Single swaps in a 92-residue minibinder against a YdhG-like domain-containing protein

The target is a YdhG-like domain-containing protein from Bacillota, and the sequence used may be only one domain of it. "Parent sequence" below means the best design so far, and each trial was compared with it. Everything here, structures and outcomes alike, is a model's prediction and not a laboratory result.

Target sequence: MEKRKWESVQEYLDAADEKEKPYLEKMRALIREELPDAEECISYNMPAYRRKKVLVYFAAGKNHLGFYPTPGPIEHYAEDLKEYHTSKGSVQFPYAKPLPEELIRKMIRYRAEEEK

Starting binder sequence: MTKEEKELEKLKKEFEEFLERNKDKLSKEELKQAKEYFKDGLKEGVGEFEEHFYIGKGYLDNNDGEYSMSPVDIIKQAVEEASKALDELKAQ

A model of the two together, with the target as the first chain:
Amino acid sequence: MEKRKWESVQEYLDAADEKEKPYLEKMRALIREELPDAEECISYNMPAYRRKKVLVYFAAGKNHLGFYPTPGPIEHYAEDLKEYHTSKGSVQFPYAKPLPEELIRKMIRYRAEEEK
Amino acid sequence: MTKEEKELEKLKKEFEEFLERNKDKLSKEELKQAKEYFKDGLKEGVGEFEEHFYIGKGYLDNNDGEYSMSPVDIIKQAVEEASKALDELKAQ
């Protein structure tokens, strides 16, 4: 992914290379399915999804899709995430593996309930 | 020490480590600005600011030298996001 300021999630995805794009499109679809009422926007120069505040972000890294659901979901699902590289508010999903779609949905739902 | 005091001290320590790790990317003026933004974030609301700080820090850490936001802009964004979130909670 090129380093520039993004103005929309569609612009971000249109600029993705062939390695990144399937992962970005799947993540966008998962979030839109679980959060159909959230506003799609750019925050931290990443695709982001907002209700009263931003609930989740994602961004392509060099060899991984980065998912940023904030600290709560990372902590709550720590056992399920033990095979992945995590930080306090993020997880890396390597392009070498398929996305764990149901786990991602669980984290999105958890974050949405946490926000309420 | 209370739980809140322990968490604040941990957040302050993580911020100091963030500055040290990124010092080659910060001018003296940017370092001063980052410290001022951090103080602003703590005054807004420690819990909400902390959440957004960890998003920005995670973004820099995950993209190891290949990122579009400077370290000072990460802290500034965290303050802005915390302020927006707190304003929304008050407005209900």

The target site is a strand surface edged by loops. Its middle is largely aromatic and greasy, with Tyr44, Met46, Tyr57 and Tyr68. Around that lie many positive side chains: Arg50, Lys52, Lys53, Lys88 and Arg111. The binder covers the site mostly with its third and fourth helices. In helix 3, Ile55 sat over the tyrosines, Asn62 hydrogen-bonded at the far end, and Glu48 and Glu51 formed salt bridges with the basic residues. In helix 4, Ala78 lay close to Tyr44, and Glu81 paired with Arg50.

Trial 1 was Asn62Leu. Asn62, in helix 3 of the binder, hydrogen-bonded to target residues Tyr68, Ser90 and Gln92 and also rested against Gln92. The Asn62Leu variant bound the target far worse, probably, so the parent sequence was kept. Leu62 touched Gly66 and Tyr68 but made no hydrogen bonds, and binder residues Ile55 and Tyr59 both lost their contact with Tyr68. A likely reason is that a greasy side chain can't satisfy the polar groups that Asn62 had engaged.

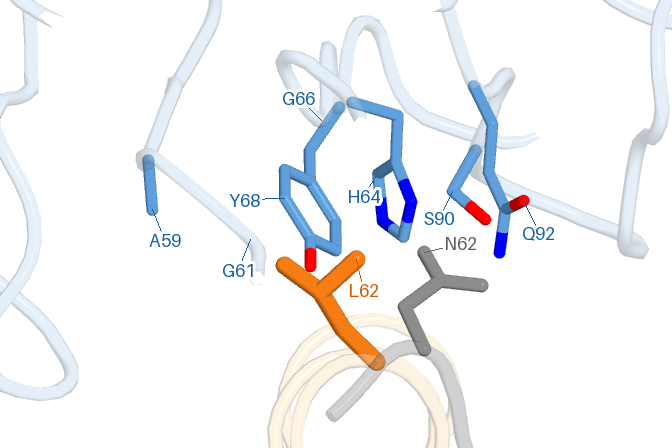
Close-up of Asn62Leu, with the old side chain in gray, the new one in orange and target residues, including Tyr68, Ser90 and Gln92, in blue. In every panel, a dashed line is a polar contact in that particular model; the description keeps to bonds found in a majority of the models.

Trial 2 was Glu51Asn, also in helix 3. Glu51 made salt bridges with the target's Lys53 and Arg111 and lay against Thr70. What was modeled in this case appeared to impair binding to the target, and the swap was dropped. Asn51 still touched Thr70 and reached Pro71, and the neighboring His52 picked up a hydrogen bond to Tyr57, but both salt bridges were gone. The probable cause is the loss of a negative charge facing two positive ones.

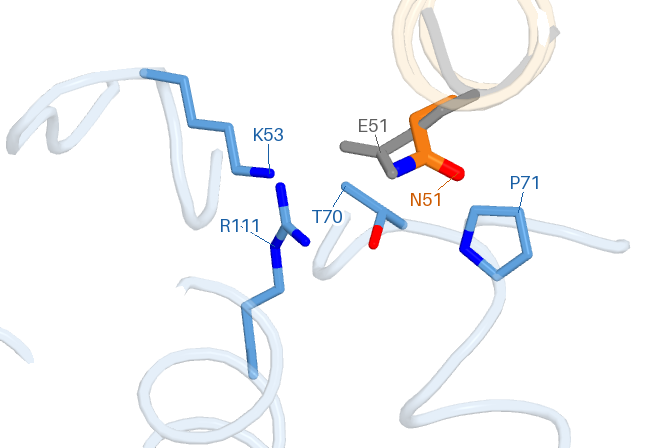
Close-up of Glu51Asn beside target residues Lys53, Thr70, Pro71 and Arg111.

Trial 3 was Ile55Ser. Ile55 sat in the middle of helix 3's contact face, against Tyr44, Tyr57, Tyr68 and Thr70 of the target. In the presence of Ile55Ser, predicted binding appeared strongly diminished, and Ile55 stayed. The model didn't settle on a reliable placement for this variant, so no new contacts can be described. The result would fit a small polar side chain being a poor replacement for a greasy one among tyrosines.

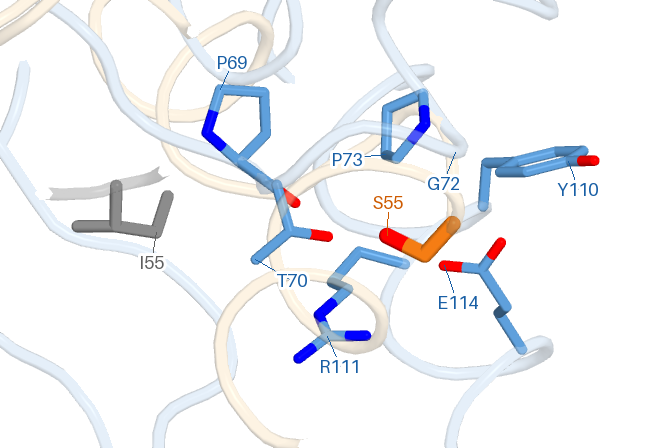
Close-up of Ile55Ser, with the variant laid onto the earlier design's pose, near target residues Pro69, Thr70, Tyr110 and Arg111.

Trial 4 was Tyr54Phe, which removes only a hydroxyl. Tyr54, in helix 3, lay against the target's Pro71 and Lys88. In the Tyr54Phe variant, the predicted bond with the target was about as strong as in the running best, which gave no reason to change the parent sequence. Phe54 kept its contact with Lys88, though the one with Pro71 was no longer seen. The hydroxyl had made no hydrogen bond to the target, which probably explains why it could be spared.

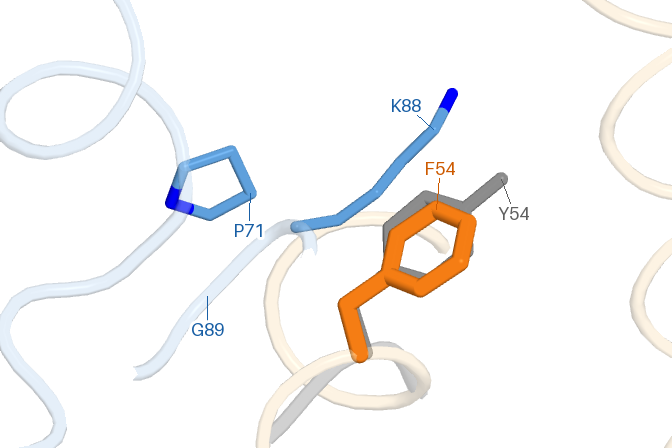
Close-up of Tyr54Phe beside target residues Pro71, Lys88 and Gly89.

Trial 5 was Tyr54Arg, at the same position and starting from the same contacts with Pro71 and Lys88. With Tyr54Arg, the predicted affinity of the binder for the target fell a long way, and Tyr54 was retained. Arg54 ended up near Lys88, positive against positive. Elsewhere, Glu51 lost its contact with Thr70, Ile55 with Tyr68, and Ile74 with Tyr44. Repulsion from Lys88 is the likeliest reason, since the uncharged Phe had been tolerated here.

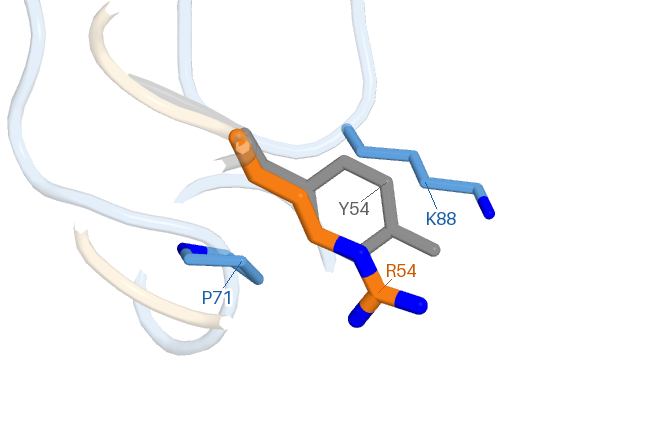
Close-up of Tyr54Arg beside target residues Pro71 and Lys88.

Trial 6 was Tyr59Met. Tyr59, further along helix 3, lay against the target's Met46 and Tyr68. The Tyr59Met variant bound the target about equally well, probably, and it wasn't carried forward. Met59 rested against the same two residues. The spot seems to need a sizeable greasy side chain more than an aromatic ring.

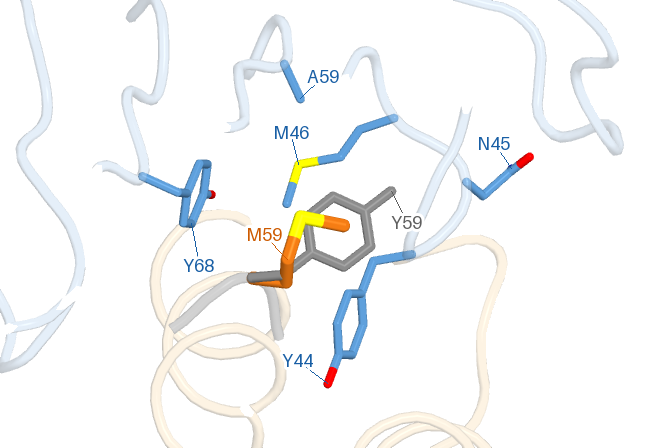
Close-up of Tyr59Met beside target residues Tyr44, Asn45, Met46, Ala59 and Tyr68.

Trial 7 was Asn62Ala, back at the residue that hydrogen-bonded to the target's Tyr68, Ser90 and Gln92. What was modeled here appeared to impair binding to the target, and Asn62 remained in the parent sequence. Ala62 had only slight contact with His64, Tyr68 and Gln92. Alanine is small and can't hydrogen-bond through its side chain, so losing the amide is the simplest explanation.

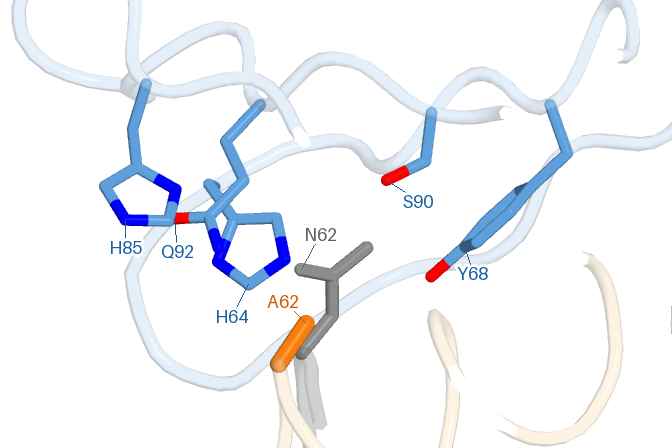
Close-up of Asn62Ala beside target residues His64, Tyr68, His85, Ser90 and Gln92.

Trial 8 was Glu88Asn. Glu88, toward the end of helix 4, lay against the target's Lys52 without forming a salt bridge. In the presence of Glu88Asn, predicted binding appeared essentially unaffected, and the parent sequence stood. Asn88 still touched Lys52 and its side chain hydrogen-bonded to that residue's backbone, while the binder's Leu89 also came into contact with Lys52. These extra contacts brought no predicted gain, perhaps because this is the edge of the interface.

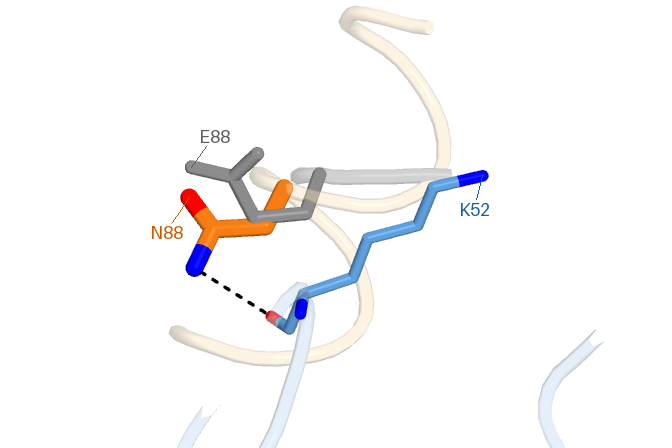
Close-up of Glu88Asn beside target residue Lys52.

Trial 9 was Ala78Lys. Ala78, in helix 4, hydrogen-bonded to the target's Tyr44 through its own backbone. In the Ala78Lys variant, the predicted bond with the target was much weaker than in the running best, and the swap was rejected. Again the model gave no dependable placement, so the contacts can't show what went wrong. One plausible reason is size: a long lysine may not fit where a small alanine let the backbone come close.

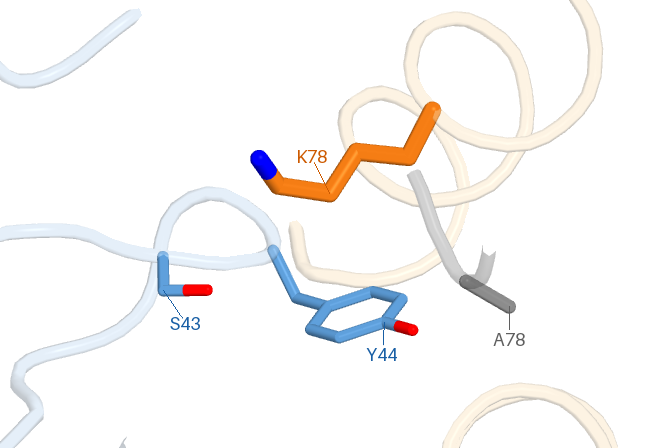
Close-up of Ala78Lys, with the variant laid onto the earlier design's pose, near target residues Ser43 and Tyr44.

Trial 10 was Glu88Ala, at the helix 4 position resting against Lys52. With Glu88Ala, the predicted affinity of the binder for the target stayed about where it was, and Glu88 was kept. Ala88 still touched Lys52. Since Glu, Asn and Ala all came out alike, neither charge nor hydrogen bonding seems to matter much at this position.

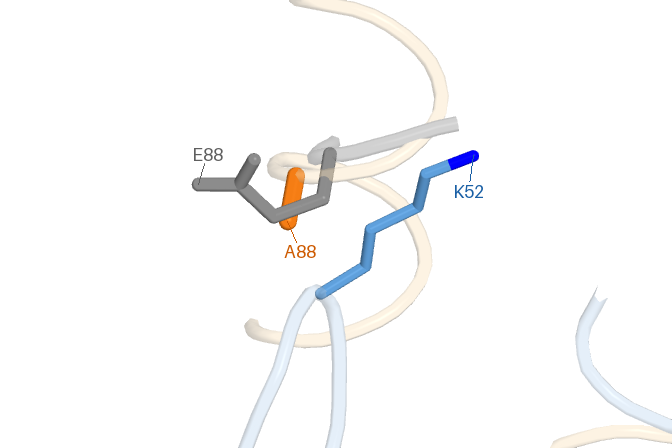
Close-up of Glu88Ala beside target residue Lys52.

Trial 11 was Ile55Leu, a swap between two greasy side chains of equal size but different branching. Ile55 touched the target's Tyr44, Tyr57, Tyr68 and Thr70. The Ile55Leu variant bound the target worse, probably, so Ile55 stayed in place. Leu55 kept the three tyrosines but lost Thr70, while the binder's Glu81 gained a contact with Tyr44. The likely lesson is that side-chain shape counts here as well as greasiness.

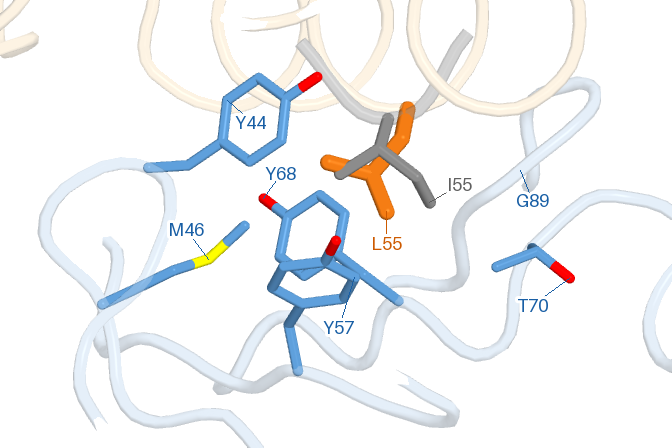
Close-up of Ile55Leu beside target residues Tyr44, Met46, Tyr57, Tyr68, Thr70 and Gly89.

Trial 12 was Asn62Asp, which keeps the side chain's size but makes it negative. Asn62 hydrogen-bonded to the target's Tyr68, Ser90 and Gln92. What was modeled in this case appeared to impair binding to the target, and the parent sequence was unchanged. Asp62 held its hydrogen bonds to Tyr68 and Gln92 but not the one to Ser90. A charged acid in place of a neutral amide probably matches this polar group less well.

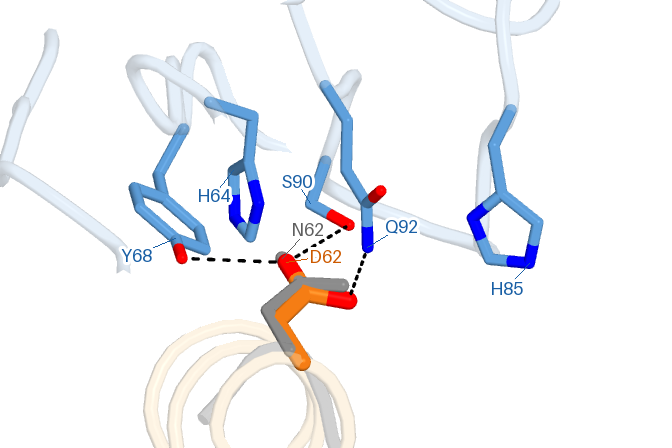
Close-up of Asn62Asp beside target residues His64, Tyr68, His85, Ser90 and Gln92.

Trial 13 was Ile55Val, which trims the side chain but keeps its branching next to the backbone. Ile55 touched Tyr44, Tyr57, Tyr68 and Thr70. In the presence of Ile55Val, predicted binding appeared enhanced, and Val55 became part of the parent sequence. Val55 touched the same four target residues. The binder's His52 gained a hydrogen bond to Tyr57, while Glu51 came near the target's Glu114, a like charge. Val may simply fit more easily while keeping the shape that Leu lacked, but its own contacts don't show why it should beat Ile.

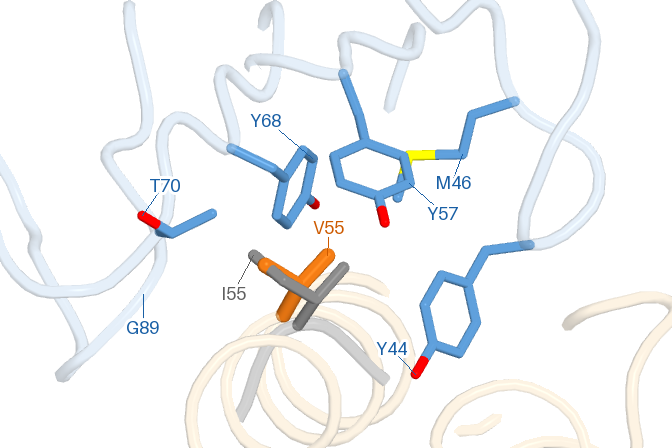
Close-up of Ile55Val beside target residues Tyr44, Met46, Tyr57, Tyr68, Thr70 and Gly89.

Trial 14 was Ser68Tyr, made on the parent carrying Val55. Ser68, in the loop between helices 3 and 4, hydrogen-bonded to the target's Asn45. In the Ser68Tyr variant, the predicted bond with the target was about as strong as in the running best, and Ser68 was kept. Tyr68 of the binder lay against Arg4, Lys5 and Asn45 but lost the hydrogen bond. The new surface contact may have roughly paid for that loss.

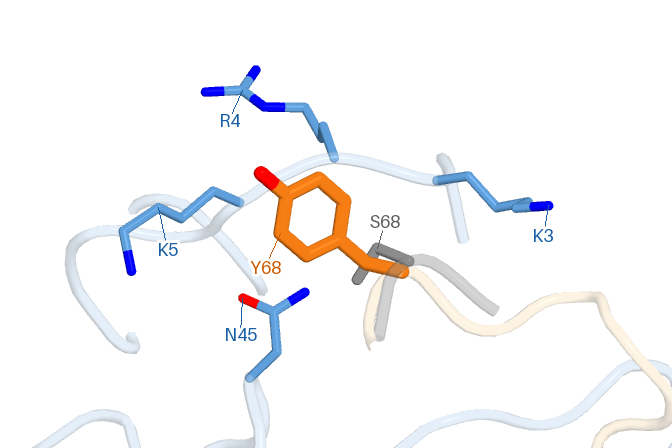
Close-up of Ser68Tyr beside target residues Lys3, Arg4, Lys5 and Asn45.

Trial 15 was Gly58Tyr. Gly58, in helix 3, had only light contact with the target's Tyr68, Ser87 and Ser90. With Gly58Tyr, the predicted affinity of the binder for the target fell steeply, and Gly58 stayed. Yet Tyr58 made plenty of contacts: it lay against Met46, Gly66, Tyr68 and Ser90 and hydrogen-bonded to the backbone of Gly66 and Phe67. Meanwhile Tyr54 lost Pro71 and Val55 lost Thr70. The large ring probably took up room that the helix needed to sit close.

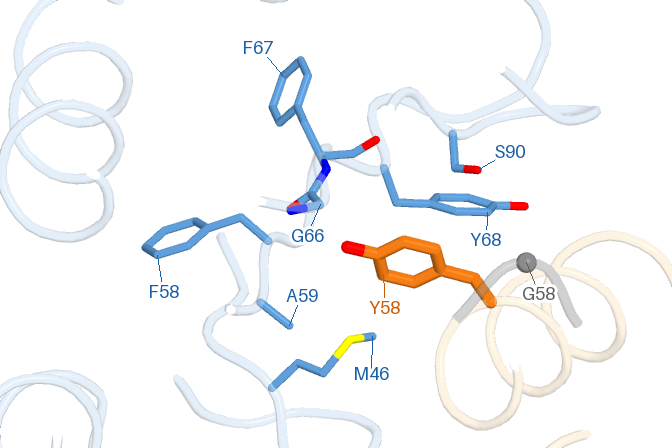
Close-up of Gly58Tyr beside target residues Met46, Phe58, Ala59, Gly66, Phe67, Tyr68 and Ser90.

Trial 16 was Asn63Asp. Asn63, in the loop just after helix 3, made glancing contact with the target's Ala60, Gly61, Lys62, His64 and Tyr68. The Asn63Asp variant bound the target about equally well, probably, and the parent sequence was left alone. Asp63 had no lasting contact of its own, though the binder's neighboring Asp64 now touched Lys62 and hydrogen-bonded to its backbone. With so little contact at the start, there was probably little to lose.

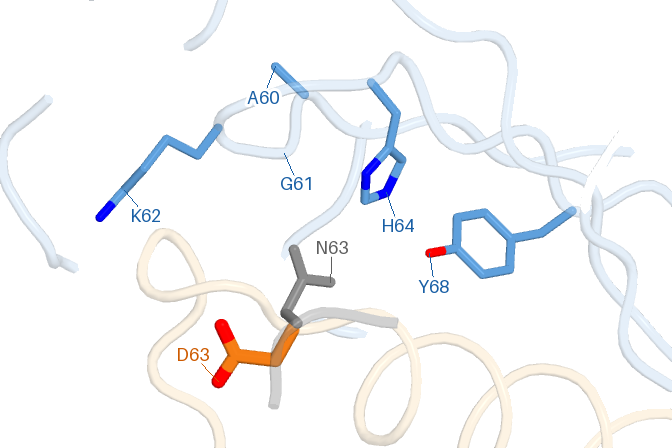
Close-up of Asn63Asp beside target residues Ala60, Gly61, Lys62, His64 and Tyr68.

Trial 17 was His52Gln. His52, in helix 3, hydrogen-bonded to the target's Tyr44 through its backbone and to Tyr57 through its side chain. What was modeled in this case appeared to enhance binding to the target, and Gln52 was carried forward. Gln52 kept both of those bonds and added a side-chain hydrogen bond to Tyr44, while Val55 lost its contact with Tyr68. A flexible, neutral amide that can serve both tyrosines is the likely advantage.

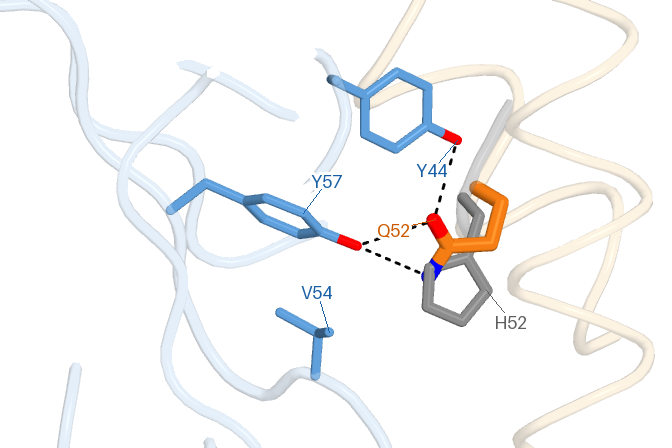
Close-up of His52Gln beside target residues Tyr44, Val54 and Tyr57.

The overall best was therefore the starting design with Ile55Val and His52Gln. It was predicted to bind far better than the start, with a confidently modeled interface.

Final binder sequence: MTKEEKELEKLKKEFEEFLERNKDKLSKEELKQAKEYFKDGLKEGVGEFEEQFYVGKGYLDNNDGEYSMSPVDIIKQAVEEASKALDELKAQ

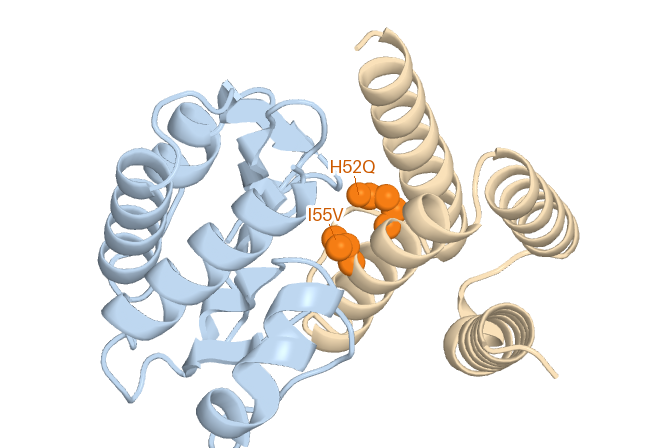
The whole final complex, with the target in pale blue, the binder in pale orange and the side chains that differ from the start as orange spheres.

As for what this target wants from a binder, the predictions favored a helix laid over Tyr44, Tyr57 and Tyr68, with a compact, greasy residue at position 55. Val did best there, Ile next, Leu was worse and Ser far worse. Position 52 favored Gln, which can hydrogen-bond to Tyr44 and Tyr57. Position 62 favored Asn, since Asp, Ala and Leu all lost ground. Position 51 favored Glu near Lys53 and Arg111, although only Asn was tried against it. Glu48 and Glu81 also made salt bridges in the final model, but neither was tested.

Position 54 accepted Tyr or Phe but not Arg, so added positive charge near Lys88 is best avoided. Position 59 accepted Tyr or Met. The predictions also favored keeping positions 58 and 78 small, though each rests on a single bulky swap. Positions 63, 68 and 88 tolerated everything tried, so they look like poor places to seek large gains. Gly58Tyr carries the broadest warning: new contacts were not predicted to help when others were lost along the helix.